Target, a phosphohydrolase-associated domain-containing protein from Hyphomicrobiales: MFKNLYFHDSVVVRRHAADKIVQDLFDICFSDPSIMPSEWQSGCETLDDAGRARRVADYLAGMTDNYAVREHRRLFDHTPDLA

Starting antibody Fv, numbered sequentially along each chain: VH: EVQLQESGPSLVKPSQTLSLTCSVTGDSITSILWSWIRKFPGNKLEYMGYISSGGGAYYHPSLKSRISITRDTSKNQYYLQLNSVTTEDTATYYCARAIPYYWGQGTSVTVSS VL: DIVLTQSPATLSVTPGDSVSLSCRASQSIYNFLHWYQQKSHESPRLLIKYASTLVSGIPSRFSGSGSGTDFTLSINSVETEDFGMYFCQQDLTFSYTFGGGTKLEIK

In silico complex, binder last:
């Protein structure tokens, strides 16, 4: 799997903004699974840390960029600009 | 208009637990995340952690062993507990809406024998 | 453990002067840097988010620039209400760190 082989300054900034949004969403969902929809939070109380982390990662992997931005703005208020 | 007000003791003895309350009006504490931040003598600021809209908490790793952030949604309040305090925990403590946004007025806490 | 170093510690100016405050990060934080003002007897107030985005309601005489490790808050034609403390803060990782502050005071 290849990393991006070249970057424009605006592309680099946008990628770091996306990484920030995903990292924040992971941290808050990991600390509080009730943030996730009910089908994703179900059973989290019986998981160890690694299992919880995988559940949260799977939830986030299914997000569109638009959904991730909207959810981040709802939970954190200040969201980096992807557009 | 959102208002945040810290309350609690102004003096705590070493080794005891510091307990503070943030009373929120103008917004529900279940609408967004809410933070605790402290300012040490000399104007150093430290982000301590938050409580999410669902009631889960996330802590600065350096404090994780002795910090607790909880809430009471019926009173629209959230709380800071800091265990095993030392004089180095002397600071002004702020509650804040979101990260890092509307701040309360702050409450001064001295840890001294 | 990202360290933010603000300089100078104190900046003495006459109203009408234009000034720049520096914040330097110990490693690249891209544009994840924010600027706050705290006046005497007031709570901190967010001025600039993401290095250069002016917060709604903040006077246009404030501006921010920089990326990576070197950041600047600029105030064009300082007004008497601008005197107070200024802090930078990073949120690249969820353990926000703040700079030590710059005091802007009347000469």
């Amino acid at each position: 799997m290849f990393k991006n082989l070249y970057f424009h300054d605006s592309v680099v900034v946008r990628r770091h903004a996306a990484d920030k949004i995903v990292q924040d969403l992971f941290d808050i969902c990991f600390s509080d699974p009730s943030i996730m929809p009910s089908e994703w939070q179900s059973g989290c109380e019986t998981l160890d840390d690694a299992g919880r982390a995988r559940r949260v990662a799977d939830y986030l992997a299914g997000m569109t960029d638009n959904y991730a931005v909207r959810e981040h703005r709802r939970l954190f208020d200040h969201t980096p600009d992807l557009a | 208009e959102v208002q945040l007000q810290e309350s609690g003791p102004s003096l705590v003895k070493p080794s005891q637990t510091l307990s503070l309350t943030c009373s929120v009006t103008g917004d529900s504490i279940t609408s967004i995340l809410w933070s605790w931040i402290r300012k040490f003598p000399g104007n150093k600021l430290e982000y301590m952690g938050y409580i999410s809209s669902g009631g889960g908490a996330y802590y600065h790793p350096s404090l994780k062993s002795r910090i607790s952030i909880t809430r009471d949604t019926s009173k629209n309040q959230y709380y800071l507990q800091l265990n095993s305090v030392t004089t180095e925990d002397t600071a002004t403590y702020y509650c804040a809406r979101a990260i890092p946004y509307y701040w309360g007025q702050g409450t001064s806490v001295t840890v001294s024998s | 453990d990202i360290v933010l170093t603000q300089s100078p510690a104190t900046l003495s100016v006459t109203p009408g002067d234009s000034v720049s405050l520096s914040c330097r990060a110990s490693q690249s934080i891209y544009n994840f840097l924010h600027w706050y003002q705290q006046k005497s007897h007031e709570s901190p107030r967010l001025l600039i988010k993401y290095a250069s985005t002016l917060v709604s309601g903040i006077p246009s005489r404030f501006s921010g620039s920089g990326s990576g490790t070197d950041f600047t808050l600029s105030i064009n034609s300082v007004e008497t209400e601008d005197f107070g403390m200024y802090f930078c803060q990073q949120d690249l990782t969820f353990s926000y760190t703040f700079g030590g502050g710059t005091k802007l005071e009347i000469k």

The site on the target comprises helical residues, including His16, Lys20, Asp27, Ile28, Ser31 and Leu75, together with loop residues Asp32 and Phe76 to Pro80. All structures and binding effects here come from computation, not measurement.

The first round swaps heavy-chain Tyr58 to Ser in CDR-H2, with no predicted gain or loss in binding. The ring lies against target Asp27 and Ser31, whereas serine only grazes Ser31, so this packing seems dispensable. The starting Fv remains the working design.

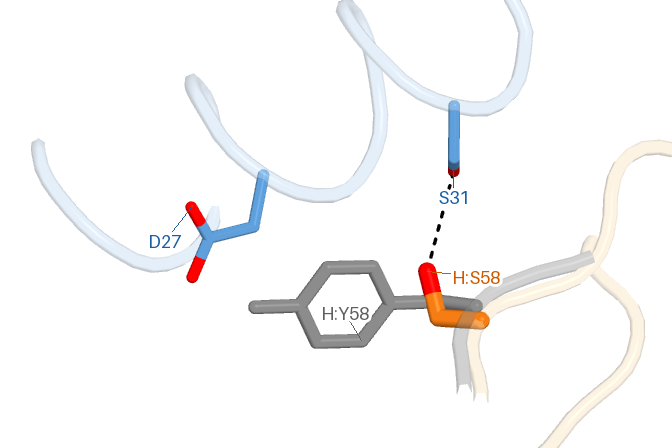
Heavy-chain Tyr58 to Ser near target Asp27 and Ser31, with the old side chain gray, the new one orange and target residues blue. These views use one predicted model apiece and draw its polar contacts as dashes; the text counts only contacts that most of the models share.

Per the model, heavy-chain Tyr101 to Pro in CDR-H3 probably leaves affinity about the same. Tyrosine's contact with target His78 disappears, but heavy-chain Pro100 moves against that residue, perhaps compensating. The swap is not retained.

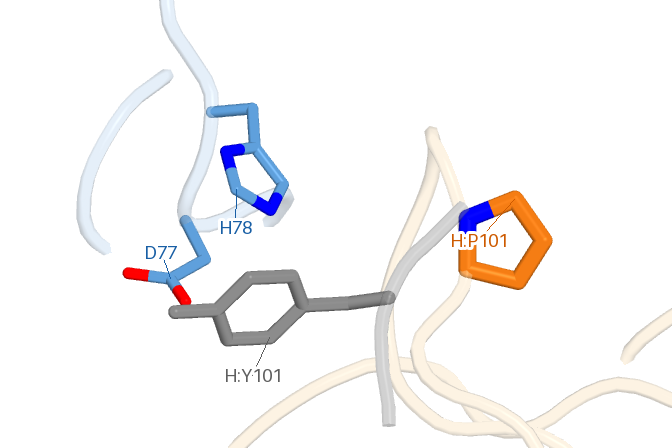
Heavy-chain Tyr101 to Pro, with target Asp77 and His78.

The next round combines heavy-chain Tyr58 to Ser, heavy-chain Pro100 to Phe and light-chain Leu92 to Tyr, and is predicted to far outperform the working design. Pro100 has no stable contact, while Phe100 rests against target Asp77 and His78 and hydrogen-bonds to Asp77 through its backbone. Heavy-chain Ala98 and Ile99 also engage this loop, as the salt bridge from heavy-chain Arg97 to target Asp77 is lost. Ser58 again gives up packing, and light-chain position 92, in CDR-L3, only brushes target Lys20 before and after. Phe100 is a plausible contributor, offering a ring and the backbone NH that proline lacks, but its effect is not isolated. All three swaps are carried forward.

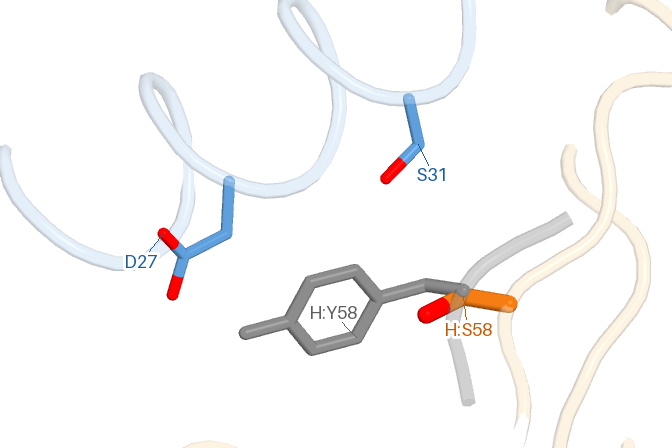
Heavy-chain Tyr58 to Ser, with target Asp27 and Ser31.

With light-chain Phe32 to Tyr in CDR-L1, predicted recognition of the target improves. The ring still sits against target His16, Lys20 and Pro80, and now hydrogen-bonds to both the side chain and backbone of His16. The added hydroxyl apparently outweighs some contacts lost around target His78 and Thr79. Tyr32 joins the working design.

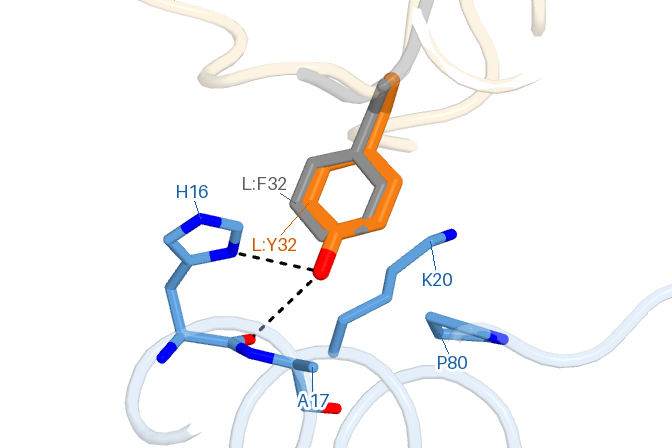
Light-chain Phe32 to Tyr, with target His16, Ala17, Lys20 and Pro80.

Consider light-chain Tyr96 to Met in CDR-L3: predicted affinity falls sharply, and the swap is rejected. Tyrosine only skims target Phe76 and methionine makes no lasting contact, which hardly explains the loss. Heavy-chain contacts with target Ile28, Ser31 and Asp77 also change, so the ring may support neighboring binder loops.

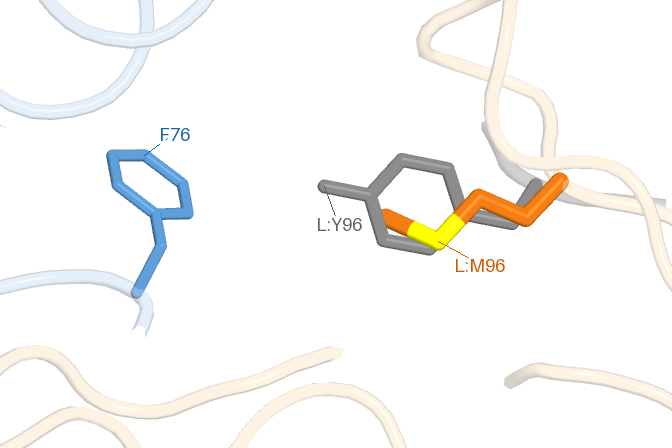
Light-chain Tyr96 to Met, with target Phe76.

The variant with heavy-chain Tyr50 to Arg, light-chain Tyr30 to Val and light-chain Tyr50 to Gly is predicted to bind far worse and is dropped. In CDR-H2, arginine loses tyrosine's packing on target Ile28 and its hydrogen bond to Ser31. In CDR-L2, glycine gives up all contact with target His78 to Pro80. Valine, in CDR-L1, still meets target His16. Removing the rings at both positions 50 is a likely cause, though the effects cannot be separated.

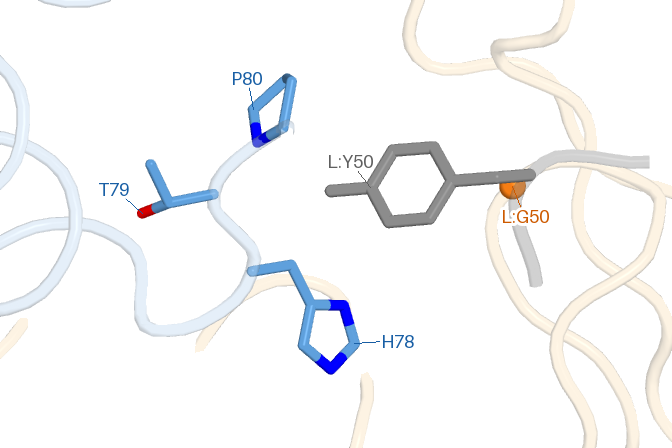
Light-chain Tyr50 to Gly, with target His78, Thr79 and Pro80.

Per the model, light-chain Phe94 to Asp in CDR-L3 probably lowers affinity greatly. Phenylalanine makes only glancing contact with target Asp27, but aspartate puts a like charge beside it. The pose shifts and several heavy-chain contacts disappear, consistent with repulsion. Phe94 stays.

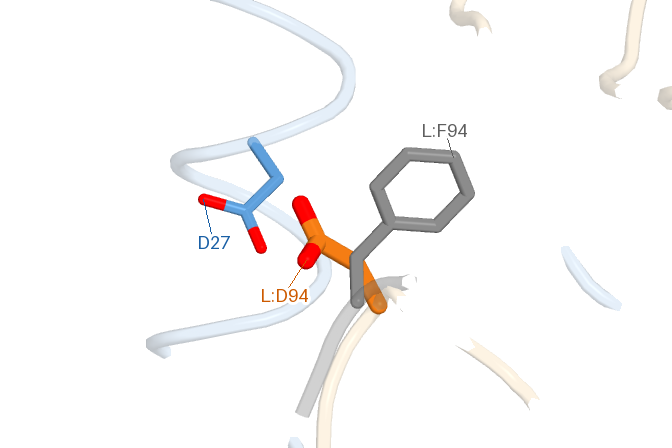
Light-chain Phe94 to Asp, with target Asp27.

A round combining heavy-chain Leu33 to Pro, heavy-chain Tyr50 to Val and light-chain Tyr32 to Arg falls far below the working design in predicted binding. No reliable bound arrangement emerges, so the new contacts are unknown. The swaps remove CDR-H1 leucine packing on target Ile28 and Phe76, another contact with Ile28, and the tyrosine bonded to target His16. No single swap can be blamed, and none is kept.

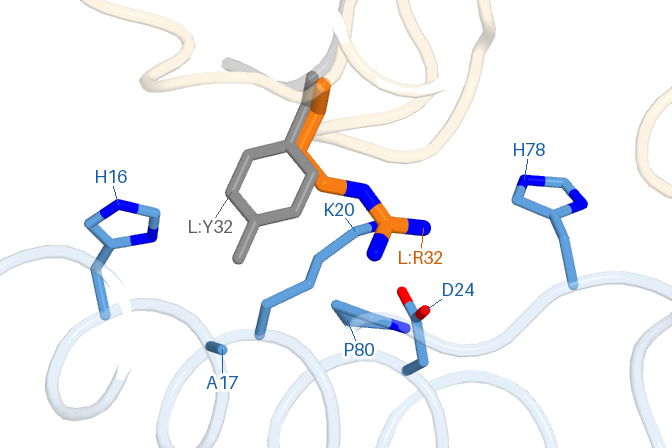
Light-chain Tyr32 to Arg, laid onto the earlier design's pose, with target His16, Ala17, Lys20, Asp24, His78 and Pro80.

In the heavy-chain Ala98 to Gly variant, predicted recognition is better than in the working design. Alanine presses against target Asp77, while glycine scarcely reaches it, and heavy-chain Leu33 gains a backbone-to-backbone hydrogen bond with target Leu75. Removing the methyl group may let the heavy chain settle more favorably against the target, despite some lost contacts. Gly98 is carried forward.

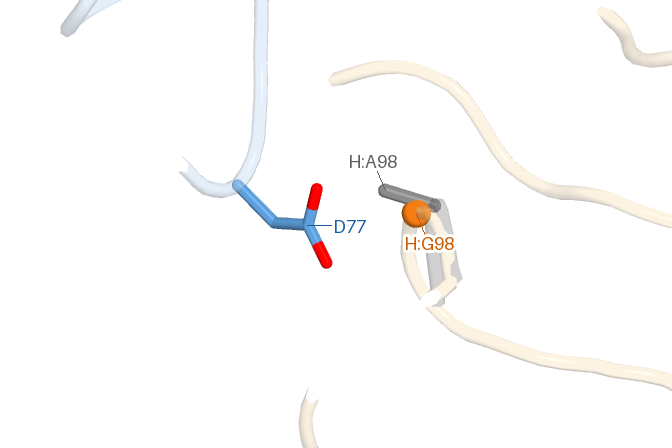
Heavy-chain Ala98 to Gly, with target Asp77.

For light-chain Tyr30 to Asp, predicted affinity is much reduced. The ring lies against target His16, which aspartate hardly contacts, and light-chain Tyr32 also loses its packing and side-chain hydrogen bond there. The two tyrosines seem to hold His16 jointly, so Tyr30 stays.

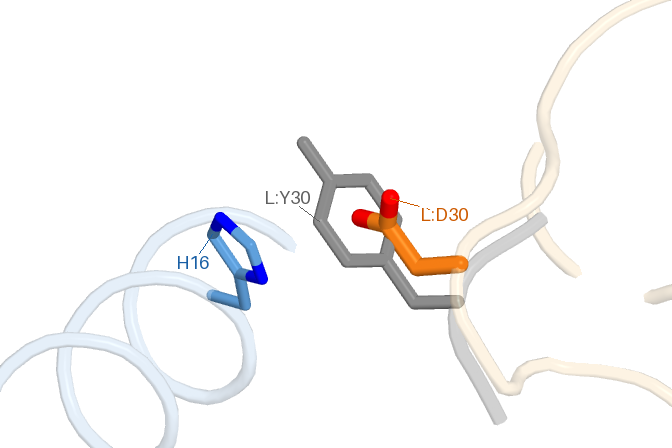
Light-chain Tyr30 to Asp, with target His16.

The light-chain Tyr32 to Ser variant is predicted to bind far worse and is discarded. Serine only grazes target Lys20, losing the hydrogen bonds to His16 and the packing on His16, Lys20 and Pro80. A hydroxyl appears useful here only when a ring carries it far enough.

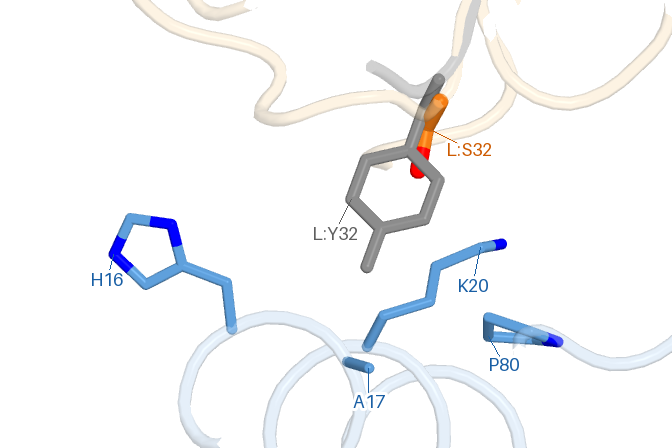
Light-chain Tyr32 to Ser, with target His16, Ala17, Lys20 and Pro80.

Per the model, light-chain Tyr50 to Ser probably weakens binding. Tyrosine covers target Pro80 and hydrogen-bonds to the Thr79 backbone. Serine instead bonds to target His78, while light-chain Asp91 loses its own bond to that residue. The exchange seems not to repay the lost ring, and Tyr50 is kept.

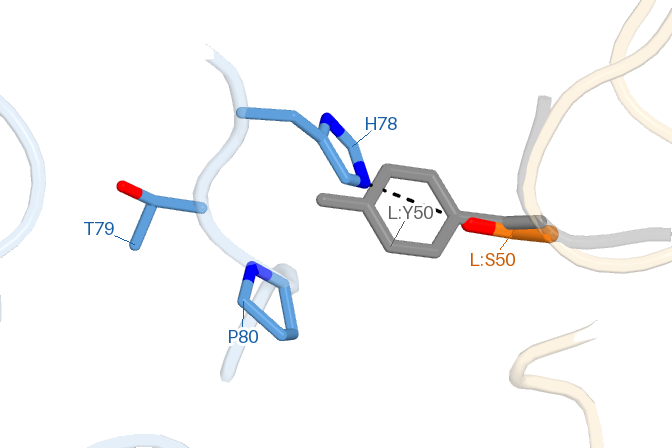
Light-chain Tyr50 to Ser, with target His78, Thr79 and Pro80.

Heavy-chain Ser52 to Phe in CDR-H2 is predicted to underperform the working design. Phenylalanine extends serine's contacts with target Ile28 and Asp32 to Ser31 and Ile35, but cannot hydrogen-bond to Asp32, and heavy-chain Tyr50 no longer meets Ile28. A small donor seems to suit this acidic spot better than extra bulk, so Ser52 remains.

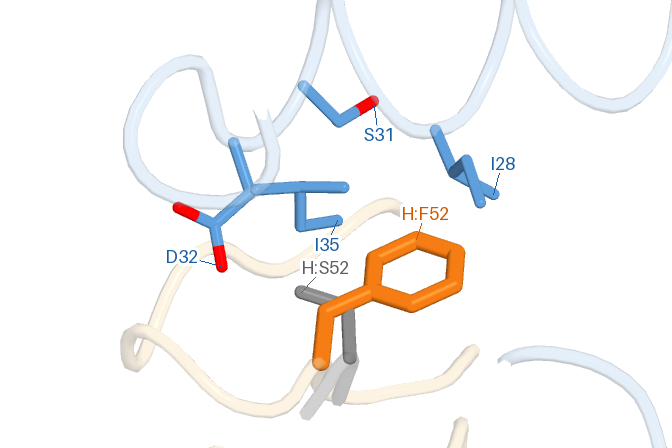
Heavy-chain Ser52 to Phe, with target Ile28, Ser31, Asp32 and Ile35.

With heavy-chain Phe100 to Asp, predicted recognition is far poorer. The packing on target His78 and the backbone hydrogen bond to Asp77 give way to a negative charge near Asp77. Repulsion and lost packing probably both contribute, and the swap is rejected.

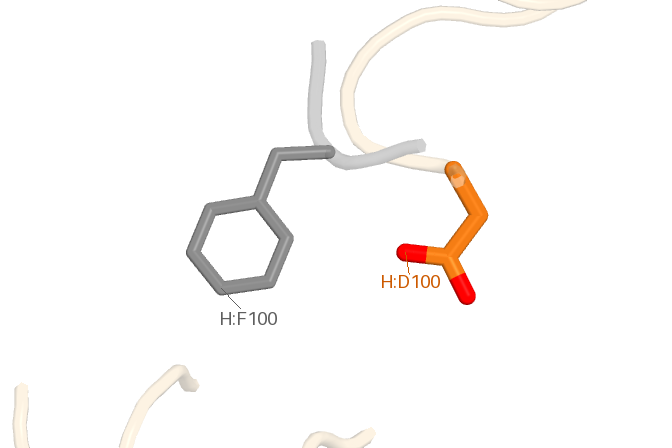
Heavy-chain Phe100 to Asp, with the old binder laid onto the new pose and no target residue close enough to be drawn.

Consider light-chain Asp91 to Asn in CDR-L3: predicted affinity drops steeply, and the model cannot place the binder with confidence. Aspartate hydrogen-bonds to target His78 and, through its backbone, to Lys20, with which some variants also form a salt bridge. Since asparagine is similar in size, the charge or its hydrogen-bond acceptors probably matter. Asp91 is retained.

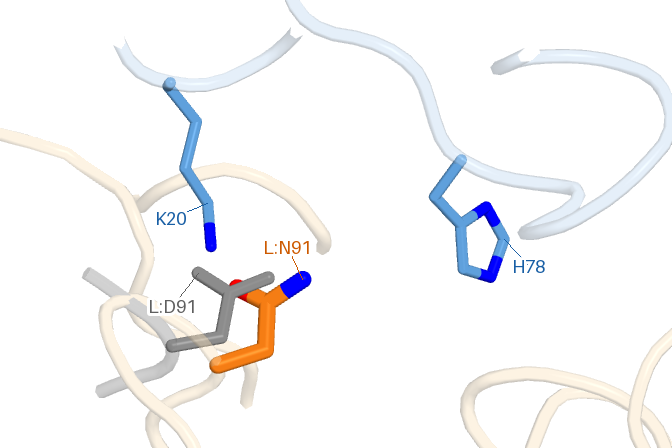
Light-chain Asp91 to Asn, with target Lys20 and His78.

Light-chain Tyr96 to Met, now in the design carrying heavy-chain Gly98, is predicted to bind far worse and is dropped. The faint contact with target Phe76 again vanishes, along with heavy-chain Leu33's bond to target Leu75 and the contacts of heavy-chain Phe100 and light-chain Asp91 with target His78. This again suggests an indirect, supporting role for the ring.

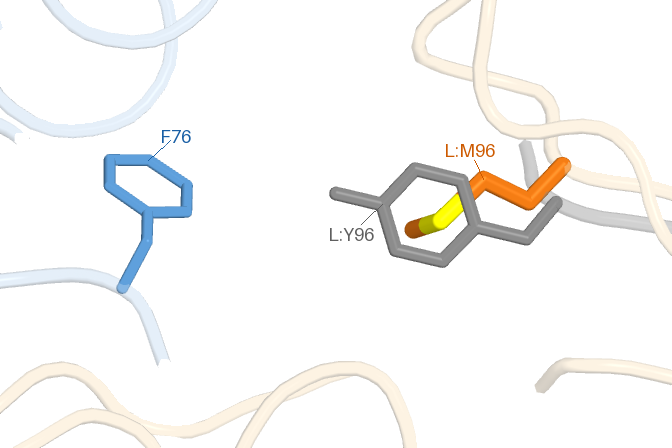
Light-chain Tyr96 to Met, with target Phe76.

The best design overall carries heavy-chain Tyr58 to Ser, Ala98 to Gly and Pro100 to Phe, plus light-chain Phe32 to Tyr and Leu92 to Tyr. It is predicted to bind far better than the starting Fv, with a confidently modelled interface.

Final sequence: VH: EVQLQESGPSLVKPSQTLSLTCSVTGDSITSILWSWIRKFPGNKLEYMGYISSGGGASYHPSLKSRISITRDTSKNQYYLQLNSVTTEDTATYYCARGIFYYWGQGTSVTVSS VL: DIVLTQSPATLSVTPGDSVSLSCRASQSIYNYLHWYQQKSHESPRLLIKYASTLVSGIPSRFSGSGSGTDFTLSINSVETEDFGMYFCQQDYTFSYTFGGGTKLEIK

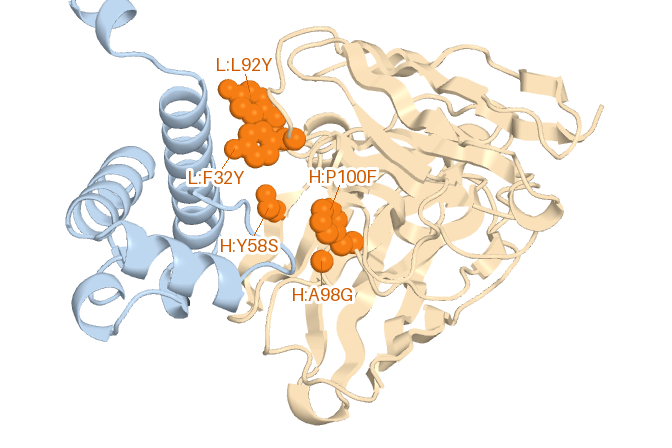
The final complex, with the target pale blue, the binder pale orange and side chains that differ from the start as orange spheres.

On the light chain, the predictions favor tyrosines at 30 and 32 around target His16, a tyrosine at 50 over target Thr79 and Pro80, and aspartate at 91 by target Lys20 and His78. Light-chain Tyr96 is preferred to methionine despite its minimal contact.

On the heavy chain, they favor a small donor at 52 for target Asp32, which the backbones of Gly54 to Gly56 also bond. Glycine is favored at 98, followed by Ile99 and Phe100, whose backbones engage target Asp77 while the ring meets His78. Heavy-chain Ile32, Leu33 and Tyr50 supply packing across target Ile28 and Leu75 to Asp77, though none is tested alone, and heavy-chain 58 and 101 each tolerate losing a ring.

The predictions disfavor acidic side chains facing target Asp27 or Asp77, small polar replacements for the light-chain tyrosines, a bulky ring at heavy-chain 52, and neutralizing light-chain Asp91.